# A minibinder for an antibiotic biosynthesis monooxygenase domain

Our target was an antibiotic biosynthesis monooxygenase domain-containing protein from Actinomycetes.

Target sequence: MFSRIVSMKIREGARADFLDAISRSAVSSVRDEPGCLRFDVCADRLDPHRFFLYQLYTDDEAAEAHRFTEHFLAMSAAADRFVEPGTQIDYSTDVVFGAS

Starting binder sequence: SLLNQIRKFKSFVKRMIEKAKEPSQYLDLIYEIAEYLEEKVEDPNATEEEKEVYKKHFFTLMKALEKFIKDNPEFSDFDPEFEEIYNEFLRDNS

Modelled complex:
């Protein structure tokens, strides 16, 4: 399994609109992408404008397929309205152990 | 060929990036995704079935750029050239 972990800081005043947009994108990913197993949106308890995305895929090919979905591209086109520039950090990871 | 069409699209996106008044993370992402597609289509081991998938992906990417151009008046001068690239793709793949 392959996971993407994304950290970003959301612009002042954009939090509600961001959560509305990203939650729809997350629902679309889990519903419409067979290889998307999970898409969590987490808020930092200490900085309510810092968010973490946890995306779990069956493999790296499924994670690449995500980048060709209309919902991913639409969210990416809108990101300048939400994300404070220079604050996004992406981690591509292999799942070495998972407990559920 | 699909490879030449992707390369033409990449050049087009690069000119948009160079002309942009401010850096655009979205145009950079579009360019990066186009580079990925070029790499996959260029692979001599790519099957015809795989190339059909990459063609559909390229179509999706072109539609995303079309919407970006329409939503951002700064780039309206690029619309005629985009339409030529897009129509050429449609002729060659329909």
């Amino acid at each position: 399994m392959f996971s993407r972990i994304v950290s970003m800081k959301i612009r002042e005043g954009a939090r509600a609109d961001f959560l509305d947009a990203i939650s729809r994108s997350a629902v679309s990913s889990v519903r419409d992408e067979p290889g998307c197993l999970r898409f969590d949106v987490c808020a930092d308890r200490l900085d309510p404008h810092r968010f973490f995305l946890y995306q779990l895929y069956t493999d790296d090919e499924a994670a690449e397929a995500h980048r060709f979905t209309e919902h991913f591209l639409a969210m990416s086109a809108a990101a300048d309205r939400f994300v404070e520039p220079g604050t996004q950090i992406d981690y591509s990871t292999d799942v070495v152990f998972g407990a559920s | 060929s699909l490879l030449n069409q992707i390369r033409k699209f990449k050049s087009f996106v690069k000119r948009m990036i160079e002309k942009a008044k401010e850096p655009s993370q979205y145009l950079d992402l579009i360019y990066e995704i186009a580079e990925y597609l070029e790499e996959k289509v260029e692979d001599p081991n790519a099957t015809e079935e795989e190339k059909e998938v990459y063609k559909k992906h390229f179509f999706t990417l072109m539609k995303a750029l079309e919407k970006f151009i329409k939503d951002n008046p700064e780039f309206s001068d690029f619309d005629p050239e985009f339409e030529e690239i897009y129509n050429e793709f449609l002729r060659d793949n329909s």

Every structure here was a computer model, and every binding outcome a prediction drawn from those models rather than a measurement.

## Helix 2 and its neighbor, helix 3

We begin with three mutations in the binder: Glu32Tyr and Tyr36Leu on helix 2, and His57Arg on helix 3. Predicted binding was essentially unchanged. Glu32 had formed a salt bridge with target Arg67, which the tyrosine only grazed, and Leu36 lost the packing of Tyr36 against target Glu64 and Phe68. Arg57 still rested on Phe68. Meanwhile, binder Lys40 gained salt bridges to target Glu61 and Glu64, and binder Leu61 met target Leu73, so gains may have offset losses. The starting sequence remained the best design so far.

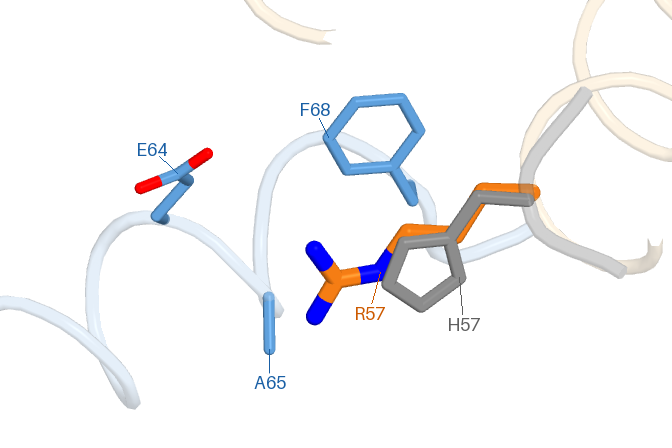
His57Arg beside target Glu64, Ala65 and Phe68, with the old side chain in gray, the new one in orange and target residues in blue. The close-ups each come from a single predicted structure, whose polar contacts are dashed; the description keeps to bonds found in a majority of the models.

The next design paired Gln25Lys with Ile30Glu, and the predicted effect was about neutral. Neither original residue had much hold on the target. Position 25 exchanged glancing contacts with target Asp80 and Gly86 for one with Gln88, while position 30 lost its faint touch on target Leu73. Binder Leu61 picked up Leu73, and binder Ile33 let go of target Arg67. The new charges were probably tolerated because they lay at the margin, but they were not kept.

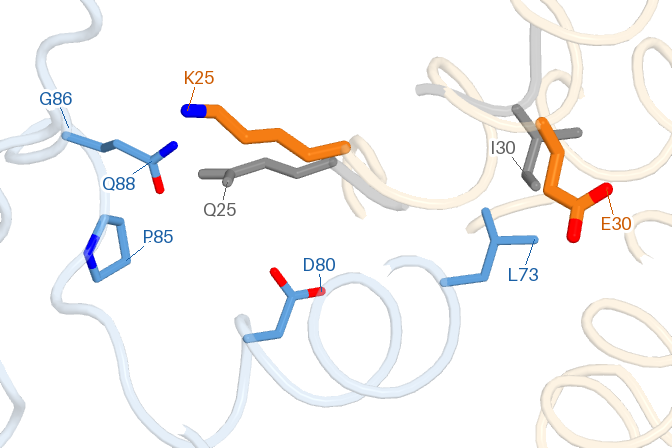
Gln25Lys and Ile30Glu, with target Leu73, Asp80, Gly86 and Gln88.

With Tyr26Leu, Tyr36Met and Leu37Phe together, predicted affinity fell. Yet all three positions kept their target partners: Ser76 and Ala77 for Leu26, Glu64 and Phe68 for Met36, and Phe68 for Phe37. Binder Ile33 lost target Arg67, while binder Thr60 and Leu61 gained packing on target Glu70 and Leu73, respectively. These contacts did not readily explain the decline.

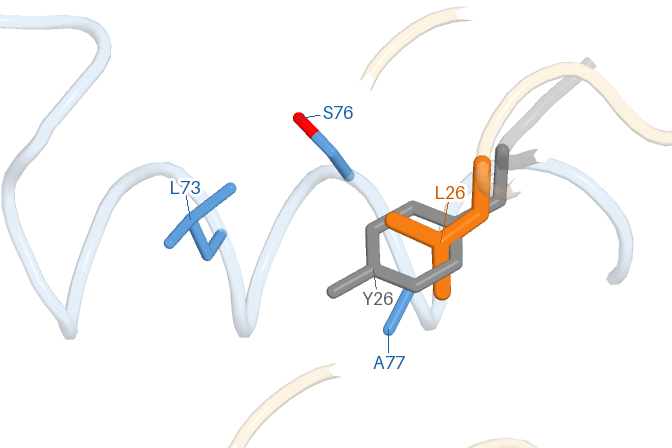
Tyr26Leu beside target Leu73, Ser76 and Ala77.

Then came Gln25Ile, Leu37Lys and Ala64Gly, which were predicted to impair binding. The model could not place this binder reliably, so we have only the old contacts to go on. Binder Leu37 had lain against target Phe68, and binder Ala64 against target Leu73. Lysine brings a charge to a nonpolar contact, and glycine removes a methyl group and tends to loosen helices. Either could have hurt, as could the change at the peripheral Gln25.

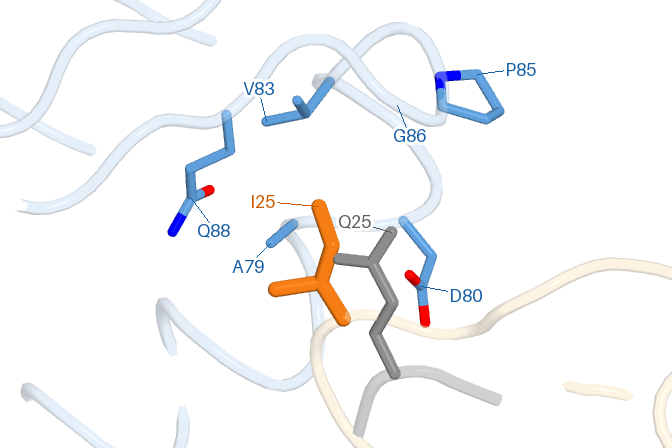
Gln25Ile, with target residues including Ala79, Asp80, Val83 and Gly86.

## The start of helix 2, facing target Ser76 and Ala77

What about Tyr26Leu on its own? Predicted binding was sharply reduced. The tyrosine had packed against target Ser76 and Ala77, and with leucine there was no trustworthy bound arrangement. Here we can assign the loss to one mutation: in the starting sequence, leucine was a poor substitute.

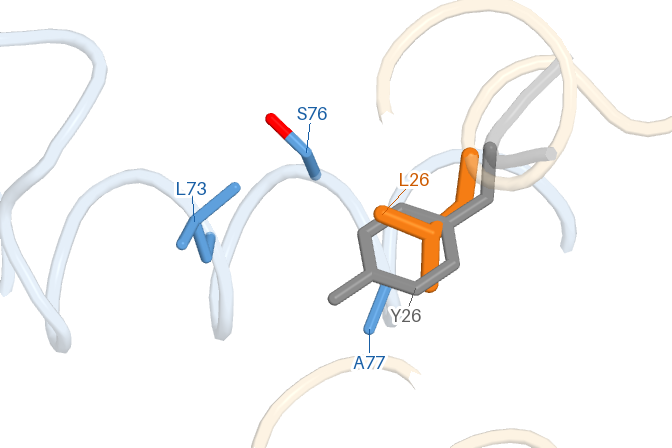
Tyr26Leu and the target residues Leu73, Ser76 and Ala77.

Tyr26Ser, also alone, left predicted binding about the same, so a large ring was evidently not essential. The serine kept contact with target Ala77 and hydrogen-bonded to the target backbone at Ser76, Ala77, Ala79 and Asp80, with further bonds to Asp80. Binder Gln25 engaged target Ala79, Asp80 and Val83, although binder Ile33 lost target Arg67. Polar contacts seem to have compensated for the missing ring. With no net gain, the tyrosine stayed.

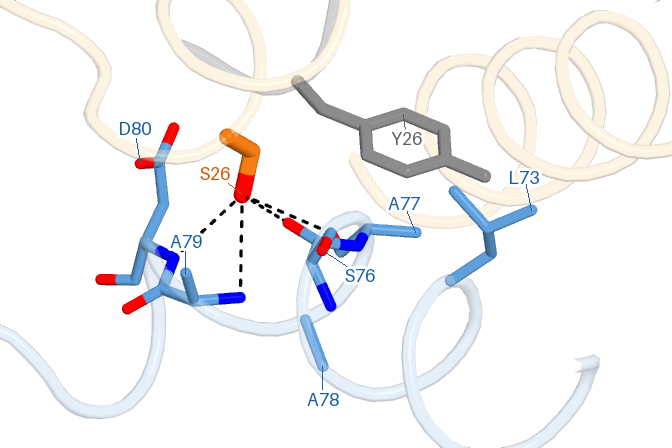
Tyr26Ser, with target Leu73 and the stretch from Ser76 to Asp80.

Another design combined Tyr26Leu with Phe58Leu, and its predicted effect was negative. Binder Phe58, on helix 3, had made no lasting contact with the target, and the new complex was too uncertain to interpret. The direction matched Tyr26Leu alone, leaving the role of Phe58Leu unclear.

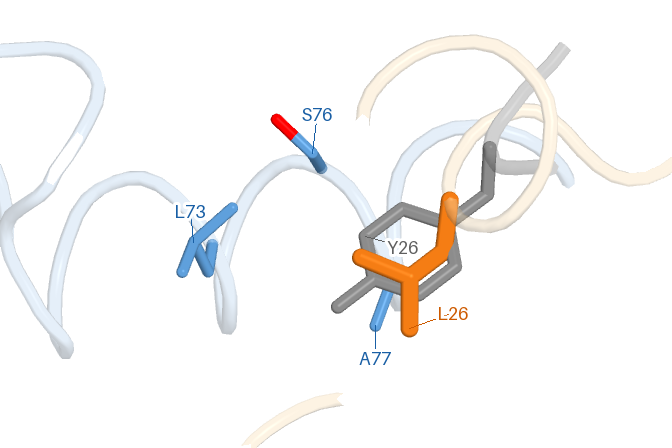
Tyr26Leu opposite target Leu73, Ser76 and Ala77.

## The middle of helix 2, facing target Arg67, Phe68 and Phe72

Moving along the helix, we come to Leu29Arg, Tyr36Leu and Leu37Arg. Predicted affinity fell steeply, and no dependable pose emerged. Binder Leu29 had covered target Phe72, while Tyr36 and Leu37 had shared target Phe68. Two long, charged side chains plausibly suited this aromatic surface poorly, though the three mutations were not separated.

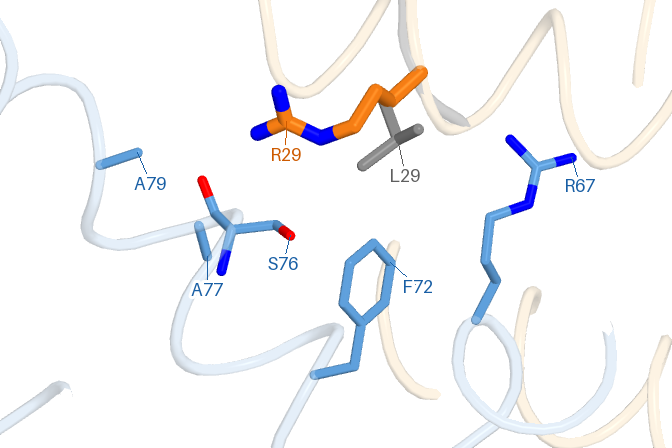
Leu29Arg, laid onto the earlier design's pose, with target Arg67, Phe72 and Ser76.

Tyr26Met with Ile33Phe was predicted to impair binding severely. Tyr26 had rested on target Ser76 and Ala77, and Ile33 on target Arg67 and Phe68. A phenyl ring may have crowded the latter site, or methionine may have replaced tyrosine poorly. Without a credible model of the complex, both remained guesses.

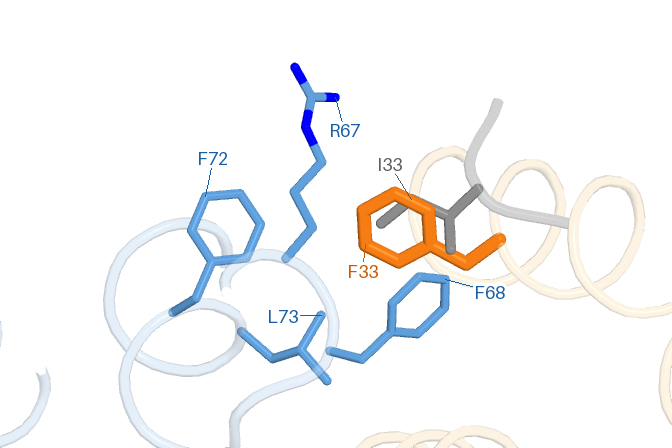
Ile33Phe among target Arg67, Phe68, Phe72 and Leu73.

For Leu29Phe with Glu32Arg, the predicted effect was strongly negative, and the binder's placement was uncertain. Consider the charges: Glu32 had paired with target Arg67, and an arginine would set positive against positive. The larger side chain at position 29 may also have fitted target Phe72 less well than leucine had.

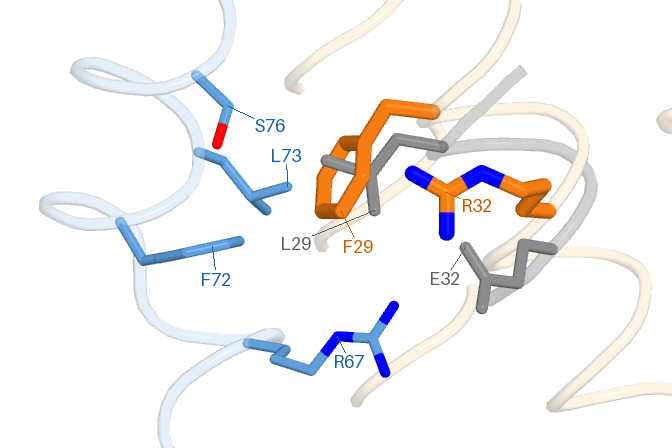
Leu29Phe and Glu32Arg, with target Arg67, Phe72, Leu73 and Ser76.

The following design carried Gln25Ser and Tyr36Ser, and predicted binding was improved. Position 25 stayed peripheral, just brushing target Asp80. At position 36, packing against target Glu64 and Phe68 gave way to a hydrogen bond with Glu64. A small hydroxyl side chain is a natural partner for a carboxylate, which may explain the gain, although neither serine was tested alone. Both were carried forward in the new best design so far.

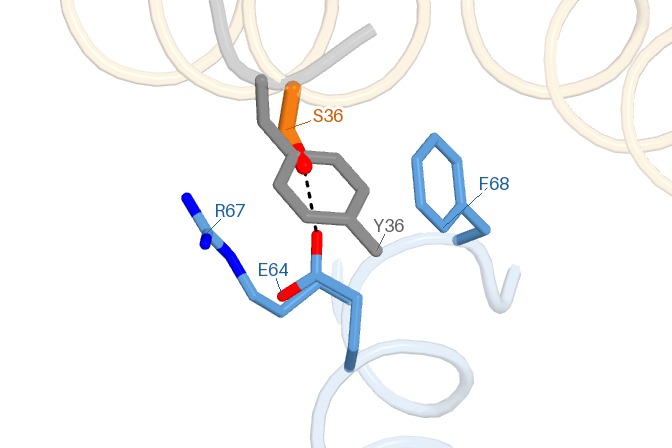
Tyr36Ser beside target Glu64, Arg67 and Phe68.

On that background, Tyr26Met and Lys40Asn made predicted affinity fall a long way. They replaced the tyrosine lying on target Ser76 and Ala77 and the lysine lying on target Glu64, and the model found no convincing way to seat the binder. Removing a positive charge near a glutamate may have mattered, but Met26 had also appeared in an earlier design that fared badly.

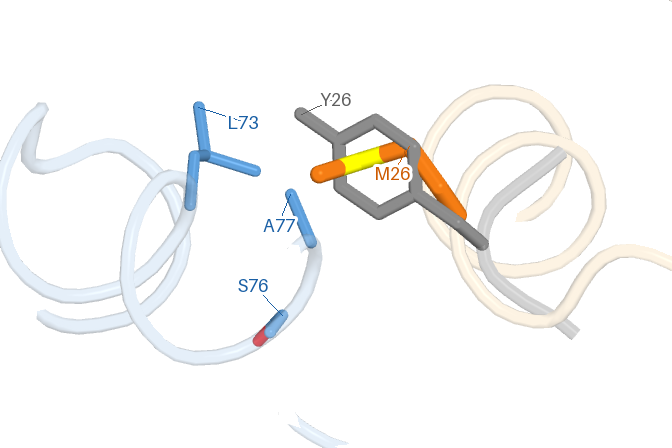
Tyr26Met, superimposed on the earlier design's pose, with target Leu73, Ser76 and Ala77.

## Helix 3, facing target Phe68 and Leu73

Now to the binder's third helix and the single mutation Ala64Asp. Predicted binding was greatly reduced. The alanine's methyl group had sat against target Leu73. No reliable complex was obtained with aspartate, but the likely difficulty was the cost of taking a carboxylate out of water and pressing it against a hydrocarbon side chain.

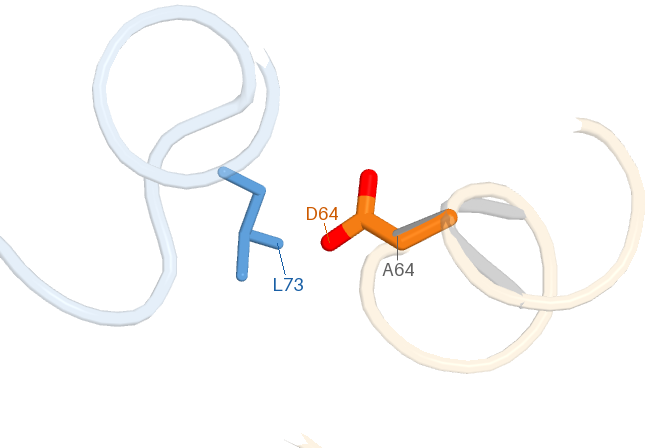
Ala64Asp, placed on the earlier design's pose, beside target Leu73.

His57Ala, on the same helix, was predicted to improve binding. Alanine packed against target Phe68 as histidine had, and binder Lys40 now reached that ring as well. Since arginine had also packed here in a neutral combination, bulk was not simply excluded. Perhaps the small nonpolar group let its neighbors settle more favorably. Ala57 joined the two serines in the best design so far.

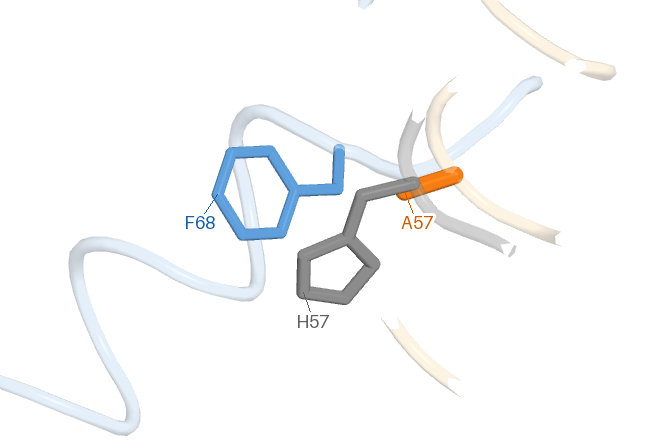
His57Ala next to target Phe68.

## Helix 2 and the loop before it

The design after that added Phe12Leu and Tyr26Leu, with a large negative predicted effect. Tyr26 had been hydrogen-bonding to the backbone of target Leu73 and packing against Ser76 and Ala77, whereas leucine retained only Ala77. Binder Lys40 also lost target Phe68, and binder Ala64 lost Leu73. Position 12, on helix 1, had no stable target contact before or after, so any influence it had was probably indirect.

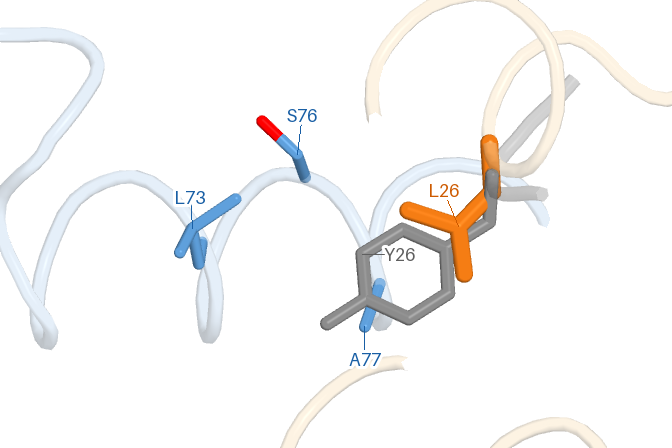
Tyr26Leu shown with target Leu73, Ser76 and Ala77.

Next, Tyr26Leu was combined with Leu29Asn and Ile33Gly. Predicted affinity rose substantially. Leu26 lay against target Leu73, Ser76 and Ala77, and its backbone hydrogen-bonded to target Asp80. Asn29 preserved the old contact with target Phe72 and added hydrogen bonds to target Arg67 and Ser76. Gly33 merely skimmed target Phe68, giving up the isoleucine's packing there and on Arg67. Binder Ser24 and the backbone of Ser25 also bonded to Asp80, and binder Leu61 gained Phe68 as Lys40 lost it.

Why did leucine fare so differently this time? One reading is that removing the side chain at position 33 let the helix settle differently, with Asn29 securing it and its first turn presenting backbone NH groups to the target's aspartate. The credit belonged to the combination, and all three mutations were kept.

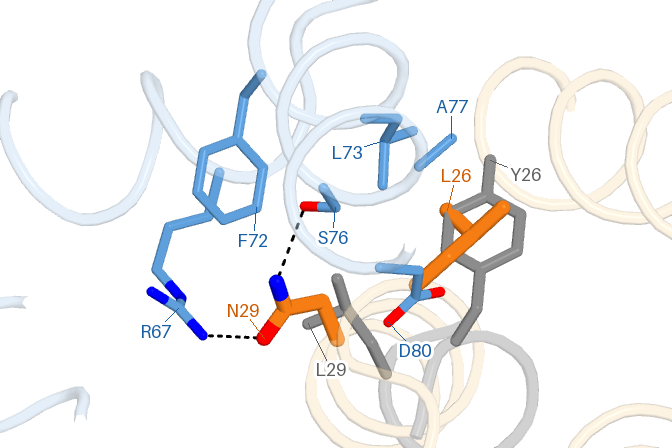
Tyr26Leu and Leu29Asn, with target Arg67, Phe72, Leu73, Ser76, Ala77 and Asp80.

From there, Ser24His, Glu32Trp and Leu37Phe were predicted to impair binding markedly. His24, in the loop, lost the serine's hydrogen bond to target Asp80. Trp32 leaned on target Arg67 but could not form a salt bridge, and Phe37 did not maintain the contact with target Phe68. Binder Leu26 also lost its backbone bond to Asp80. New hydrogen bonds, from binder Ser25 to Asp80 and from the backbone at 25 and 26 to target Ser76, apparently did not compensate, and the mutations were dropped.

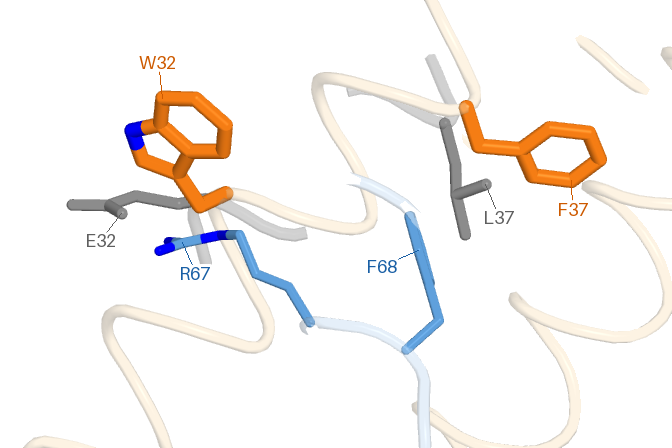
Glu32Trp and Leu37Phe beside target Arg67 and Phe68.

## The interface as a whole

The best design overall carried Gln25Ser, Tyr26Leu, Leu29Asn, Ile33Gly, Tyr36Ser and His57Ala. Its predicted binding was greatly improved over the start, and its interface was modeled with confidence.

Final binder sequence: SLLNQIRKFKSFVKRMIEKAKEPSSLLDNIYEGAESLEEKVEDPNATEEEKEVYKKAFFTLMKALEKFIKDNPEFSDFDPEFEEIYNEFLRDNS

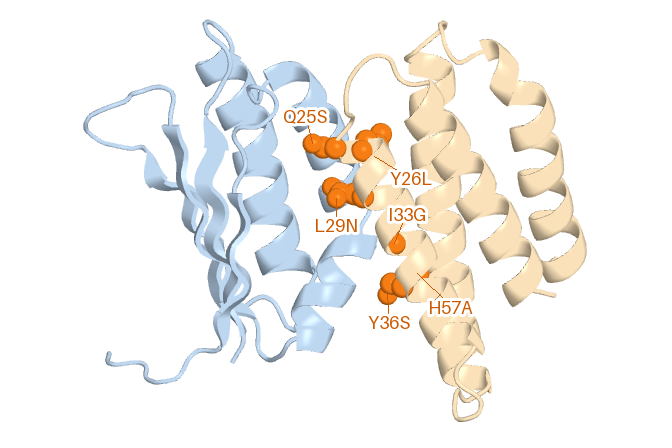
The whole final complex, with the target in pale blue, the binder in pale orange and side chains that differ from the start as orange spheres.

So what does this target want from a binder? The predictions favored a nonpolar center of modest side chains: binder Leu37, Ala57 and Leu61 against target Phe68, and binder Leu26, Leu61 and Ala64 against target Leu73, with binder Thr60 on target Glu70 alongside.

Around that center, they favored matched polar partners. Target Arg67 took a carboxylate from binder Glu32 and an amide from Asn29, which also reached target Ser76 and Phe72. Target Glu64 took a hydroxyl from binder Ser36, and target Asp80 was held by binder Ser24 and the backbone at 25 and 26.

The predictions went against a negative charge at binder position 64. They also disfavored combinations that put positive charges at 29, 32 or 37, phenylalanine at 29, 33 or 37, or methionine at 26, although individual blame was uncertain. Above all, they favored judging neighbors together: Leu26 was strongly disfavored alone, yet with Asn29 and Gly33 it was part of the largest predicted gain.